Client: What is the starting design, and how does it sit?

Consultant: It is a 68-residue minibinder against an SCP domain-containing protein from Nippostrongylus brasiliensis.

Target: MTDEARRMLIDKHNQLRVQTAKGLAEDPKSATGFAPKGSAMKKLKYDCEIEASAQAYTNLCKGLQHSYGQYGENIWMIFAENYNRKDVVDWAPQSWFDELKQYGVGEKNVFNASMMNVGHYTQVVWGDTDRFGCGFKSCAGSGYTALICQYAPPGNWLDSPIYKVGEPCSACPVGTTCEDGALCA

Starting design: GFRAHFQVQPNDKDGFLIVKSTRTYPRKDEEVDEEEVEEDFRRHNEELQREFDRLLPLARELARRRRQ

A model of the two together, with the target as the first chain:
Amino acid sequence: MTDEARRMLIDKHNQLRVQTAKGLAEDPKSATGFAPKGSAMKKLKYDCEIEASAQAYTNLCKGLQHSYGQYGENIWMIFAENYNRKDVVDWAPQSWFDELKQYGVGEKNVFNASMMNVGHYTQVVWGDTDRFGCGFKSCAGSGYTALICQYAPPGNWLDSPIYKVGEPCSACPVGTTCEDGALCA
Amino acid sequence: GFRAHFQVQPNDKDGFLIVKSTRTYPRKDEEVDEEEVEEDFRRHNEELQREFDRLLPLARELARRRRQ
């Protein structure tokens, strides 16, 4: 990972969380056409300990397999060797987020067993998640290039809210401030 | 436990296959047997490995066509 790639990943994740919390994310299953506003969406910080974990796992080149651990985990893989890192870090968070527009979630905003096809989106916007880190590897001998991001606290708990619904920042935890008009920091 | 979401699609720029996978967790109030969790994890990763093995030849065929 480079400082530029880290910056791109941080900015893109938080941009998508702002978009969602402000009610500007398109959702074909919502009556309004948009995912509900988020009242307590936390701003993600990049975490070097989580990056070290994600990179160590990514280096193993285990294809679609997930790591054994307590972090949330999103995998993005392209079947091309030595794929450009800047392009991958630019595209992968948007590709994960686009599941919302493609499949929809609906205004109830509770993660359930019928939502596995949107599970990357739900981790990207998981309200209680506050830090993440990613690993990048061209697994040339295995025919692919991958970005793996790990998240803490982990998201995607069945029957839990993806994020708290309400006006942006109206339920931010005590001791935080409202940043970017939508994120608790 | 976790679940895999296999969204397989060509990349808009060059048509190489993209695959995504994510991790999910049971309900927070669910009591879990640690040994069952480890076995379910291993079993699910074996399933993901079989899916990867199925996709790899298809991805190589598409990559070969891109070179032509």

The binder's second strand pairs with the target's strand around Ile75 and Met77, while its helix covers the target's Leu64, Gln65 and Phe79. All structures and outcomes here are computed predictions of the interface, not measurements.

Client: What does F2Y/E34D do? The binder's Phe2 rests on the target's His66, and Glu34 has no stable contact.

Consultant: It scores level with the parent sequence, which stays. Neither new residue holds the target, so the His66 contact seems dispensable.

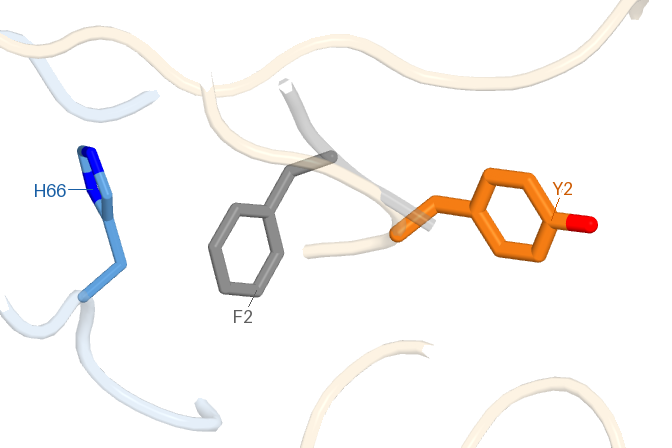
F2Y beside the target's His66, with the old side chain gray, the new one orange and target residues blue. These views use one predicted model apiece and draw its polar contacts as dashes; the text counts only contacts that most of the models share.

Client: And F16L/R23G? Phe16 lies against the target's Ile78, Ala80 and Tyr83; Arg23 bonds to its Ser67, Tyr71 and Glu73.

Consultant: This is predicted to bind worse. Leu16 loses Ala80, and Gly23 keeps only a backbone bond to the target's Asn156. Removing the arginine side chain, salt bridge included, is the likelier cost.

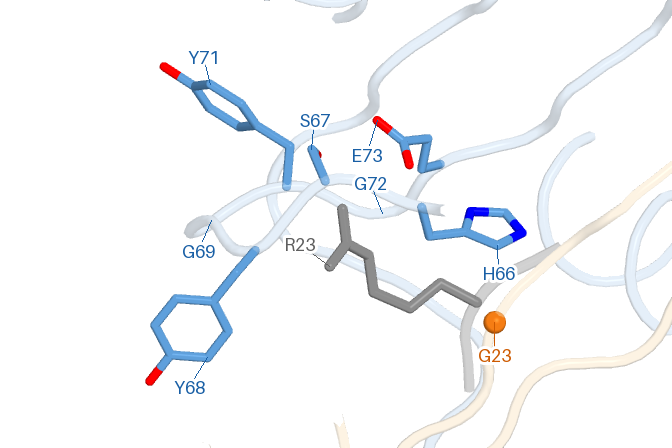
R23G with the target's His66 through Glu73.

Client: What about F2M/D14G? Besides Phe2 on His66, this involves Asp14, which hydrogen-bonds to the target's Tyr83.

Consultant: It scores far below the parent sequence. Met2 grazes the target's Gly69, and both Gly14 and the binder's Asn11 lose Tyr83. Glycine may loosen this loop, though the replacements aren't separated.

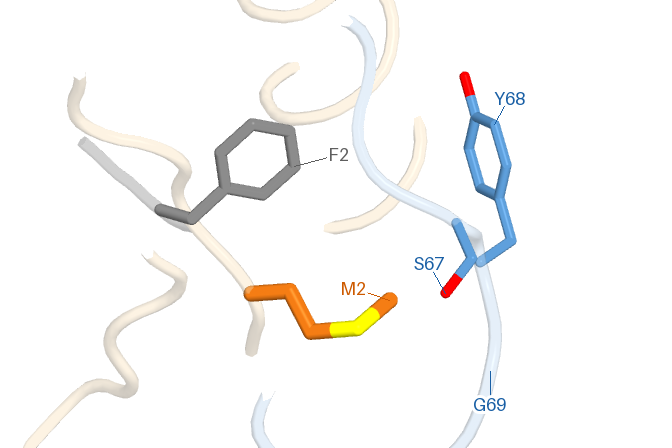
F2M near the target's Ser67, Tyr68 and Gly69, with the old binder overlaid on the new pose.

Client: R27N/E38R? Arg27 leans on the target's Leu158 and Asp159, and Glu38 on its Tyr68.

Consultant: The prediction is essentially unchanged. Asn27 hydrogen-bonds to Asp159 and Arg38 still meets Tyr68, suggesting that neither charge is critical.

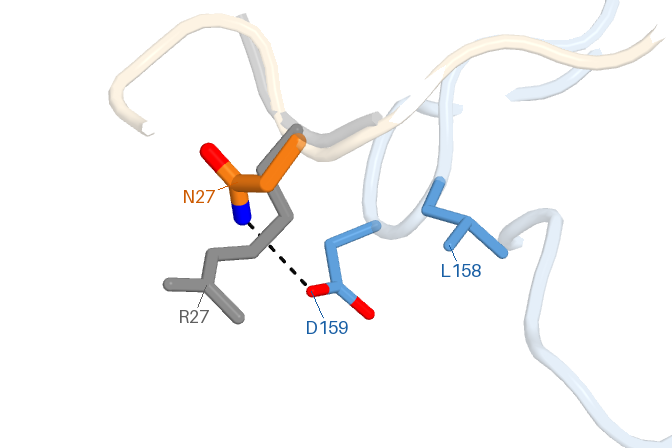
R27N with the target's Leu158 and Asp159.

Client: How does F16L/T22S fare? Phe16 covers the Ile78 patch, while Thr22 hydrogen-bonds to the target's His66, Glu73, Asn74, Gly119, His120 and Asn156.

Consultant: It is computed to be unfavorable. Leu16 again loses Ala80, and of those bonds Ser22 retains only the one to His120. Serine, lacking threonine's branch, may hold the strand less firmly.

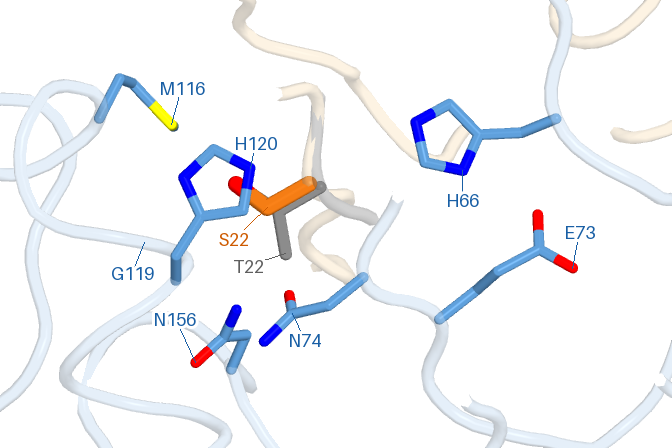
T22S among the target's His66, Glu73, Asn74, Met116, Gly119, His120 and Asn156.

Client: R23Y/Y25Q? Arg23 has its salt bridge to the target's Glu73; Tyr25 touches the target's Pro154 and Trp157 and bonds to its Tyr71 backbone.

Consultant: This scores above the parent sequence and takes its place. Tyr23 lies against the target's His66, Tyr68 and Glu73 and bonds to the Tyr71 backbone. Gln25 preserves backbone bonds to the target's Asn156 and Leu158. Aromatic packing plausibly compensates for the salt bridge, but either replacement could be responsible.

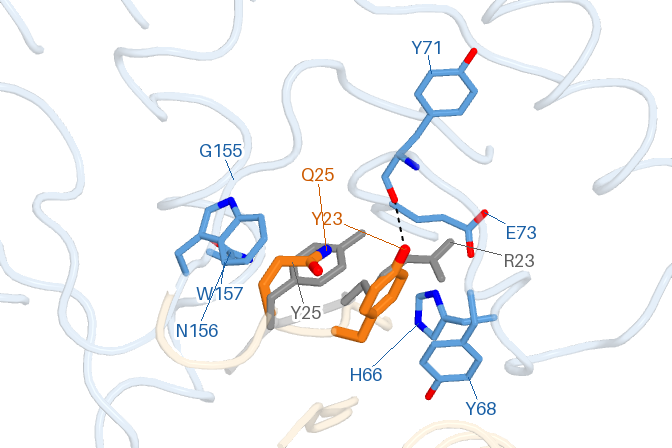
R23Y/Y25Q with the target's His66, Tyr68, Tyr71, Glu73 and Gly155 through Trp157.

Client: N11L/P26V? Asn11 contacts the target's Ile78 and Tyr83, and Pro26 just brushes its Trp157 and Leu158.

Consultant: Predicted binding is much worse. Leu11 skims the target's Trp91 and Ser95, Val26 meets Leu158, and the binder's first strand loses contacts. Proline's rigidity, or asparagine's polarity, may help shape these loops.

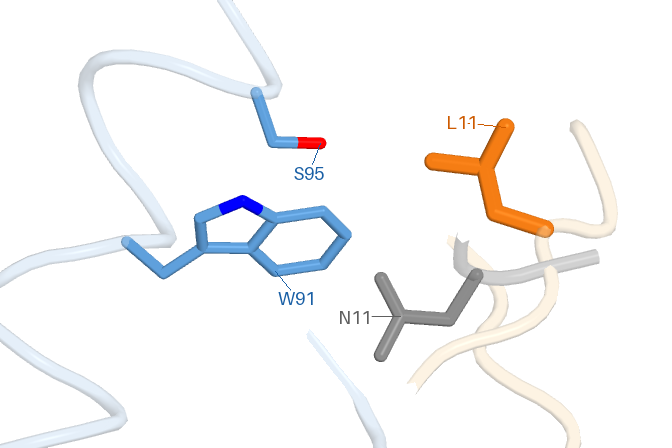
N11L near the target's Trp91 and Ser95, with the old binder overlaid on the new pose.

Client: Q25Y/N45W? Gln25 sits on the target's Asn156 and Trp157; Asn45 touches its Gln65 and Tyr68 and bonds to its His66 backbone.

Consultant: The pair is computed to be strongly unfavorable. Tyr25 regains its original contacts, but Trp45 keeps only Gln65, and the binder's Gln49 loses its bond there. Tryptophan may be too bulky, or Tyr25 may compete with Tyr23 for the Tyr71 backbone.

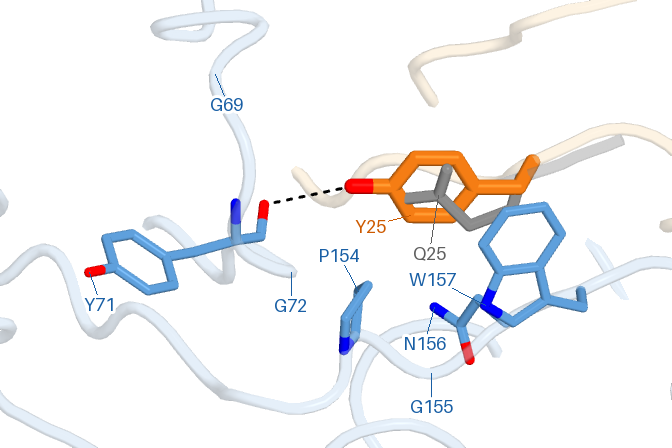
Q25Y with the target's Gly69, Tyr71, Gly72 and Pro154 through Trp157.

Client: K13E/L56I? Lys13 rests on the target's Trp91, and Leu56 on its Phe79.

Consultant: This round scores about the same, so the parent sequence stays. Ile56 still reaches Phe79. Glu13 disengages, and the binder's Asn11 and Asp14 lose bonds to Tyr83, which therefore look nonessential.

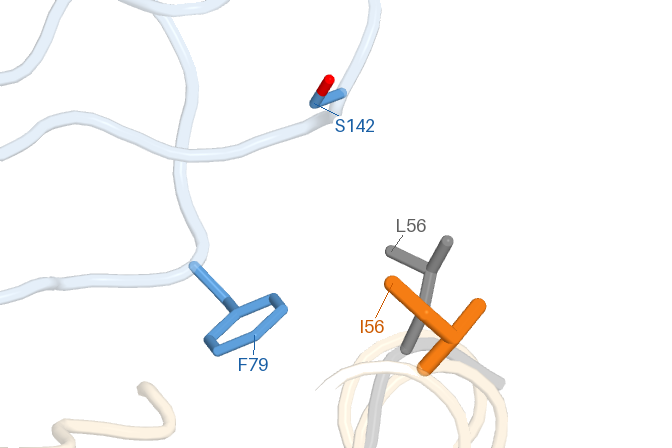
L56I with the target's Phe79 and Ser142.

Client: Q7M/L17F? Gln7 hydrogen-bonds to the target's Glu99, Tyr103 and Asn117; Leu17 packs against its Phe79.

Consultant: It scores below the parent sequence. Met7 touches Asn117 but cannot supply those bonds, while Phe17 keeps only its backbone bond to Phe79. Either loss could matter.

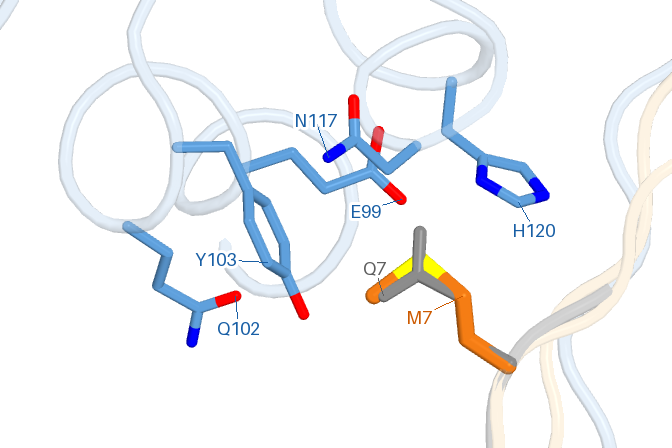
Q7M with the target's Glu99, Gln102, Tyr103, Asn117 and His120.

Client: T22Q/L56S? Thr22 now bonds to the target's His66, Glu73, Asn74 and His120, and Leu56 touches Phe79.

Consultant: There is no real predicted change. Ser56 lets go of Phe79. Gln22 trades Glu73 and Asn74 for the target's Met116 backbone and, unlike serine, keeps the backbone bond to His66, which may explain the tolerance.

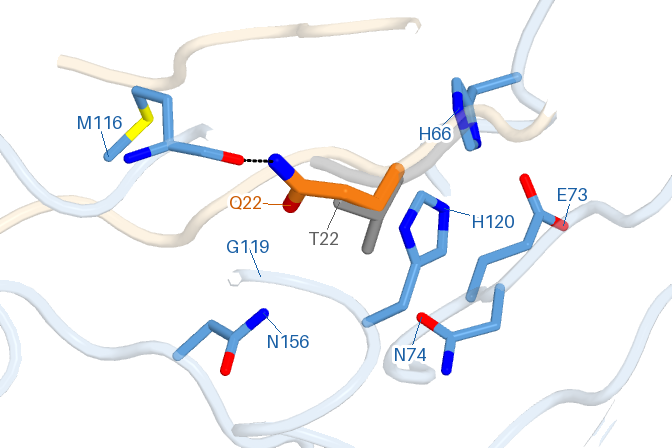
T22Q among the target's His66, Glu73, Asn74, Met116, Gly119, His120 and Asn156.

Client: F16L/R60K? Phe16 lies on the target's Ile78, Ala80 and Tyr83, and Arg60 scarcely reaches its Gly141.

Consultant: It scores on a par with the parent sequence. Leu16 keeps Ile78 and Tyr83; Lys60 makes no lasting contact. Leucine seems adequate, pointing to R23G and T22S in the earlier losses, although the parent sequence differed then.

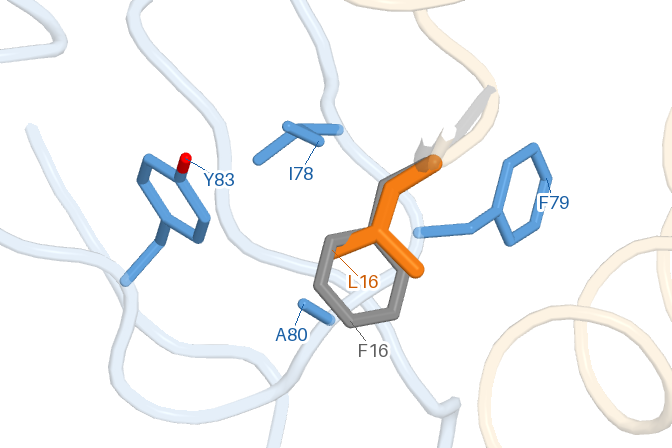
F16L with the target's Ile78, Phe79, Ala80 and Tyr83.

Client: Q9L/P26L? Gln9 lightly touches the target's Ser95, and Pro26 its Trp157 and Leu158.

Consultant: This is predicted to bind far worse. Both leucines make only glancing contacts, and the binder's Lys20 leaves the target's Trp76. The contacts hardly explain so large a drop; replacing Pro26 again suggests that loop shape matters.

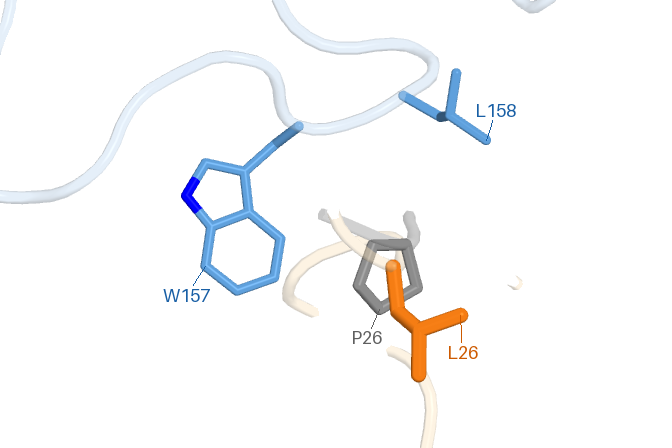
P26L with the target's Trp157 and Leu158.

Client: K20N/S21Q? Lys20 lies along the target's Trp76, Trp96 and His120, bonds to its Ser95 and forms a salt bridge with its Glu99. Ser21 hydrogen-bonds to its His66.

Consultant: The computed effect is highly unfavorable. Asn20 bonds to Trp96 but loses Trp76, Ser95 and Glu99; Gln21 keeps its backbone pairing but loses the His66 bond. This aromatic, acidic site probably needs lysine's reach and charge, though S21Q may contribute.

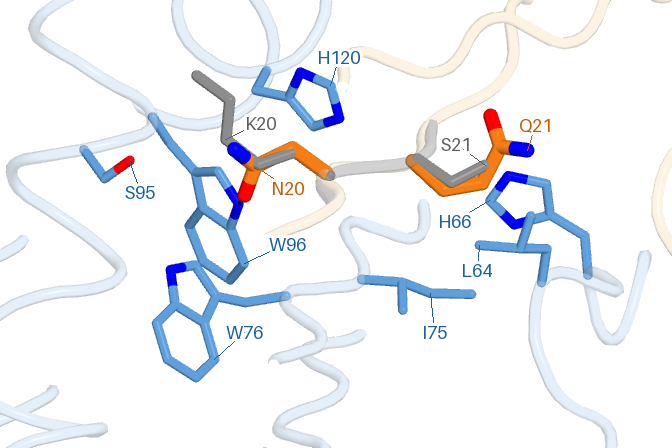
K20N/S21Q with the target's Leu64, His66, Ile75, Trp76, Ser95, Trp96 and His120.

Client: R3L/T24S? Arg3 touches the target's Met116, and Thr24 its Phe111, Met116 and Asn156.

Consultant: It is computed to be favorable and becomes the parent sequence. Leu3 covers the target's Ala113, Met116 and Leu158, while Ser24 exchanges Asn156 for Leu158. This hydrophobic patch likely suits leucine better than arginine, but the credit cannot be divided.

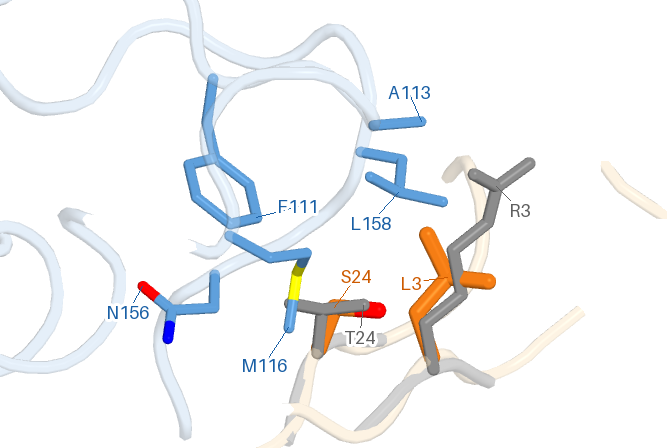
R3L/T24S with the target's Phe111, Ala113, Met116, Asn156 and Leu158.

Client: Which design is best overall?

Consultant: The one carrying R3L/R23Y/T24S/Y25Q. It scores above the start, with a confidently predicted interface.

Final design: GFLAHFQVQPNDKDGFLIVKSTYSQPRKDEEVDEEEVEEDFRRHNEELQREFDRLLPLARELARRRRQ

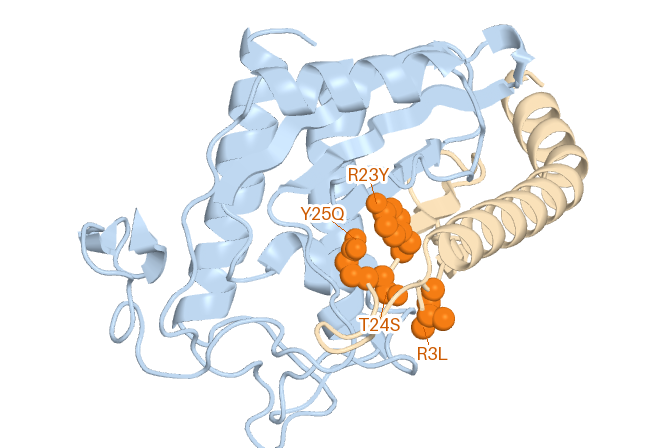
The final complex, with the target pale blue, the binder pale orange and the changed side chains as orange spheres.

Client: So what does this target want from a binder?

Consultant: The predictions favor a strand paired with the target's Ile75 and Met77, with Lys20 reaching the target's Glu99, a small polar Ser21, and threonine or glutamine at binder position 22. They favor Tyr23 against the target's His66 and Tyr68, followed by Ser24 and Gln25, and Leu3 on the target's Met116 patch. The binder's Gln7 and Asn45 supply hydrogen bonds, while its Phe16, Leu17 and Phe52 provide hydrophobic cover around the target's Phe79.

They argue against replacing the binder's Pro26, shortening Lys20, or putting glycine at 14 or 23, serine at 22, tryptophan at 45 or hydrophobic residues at 7, 9 or 11. Each of these cautions comes from paired replacements, so it remains an inference.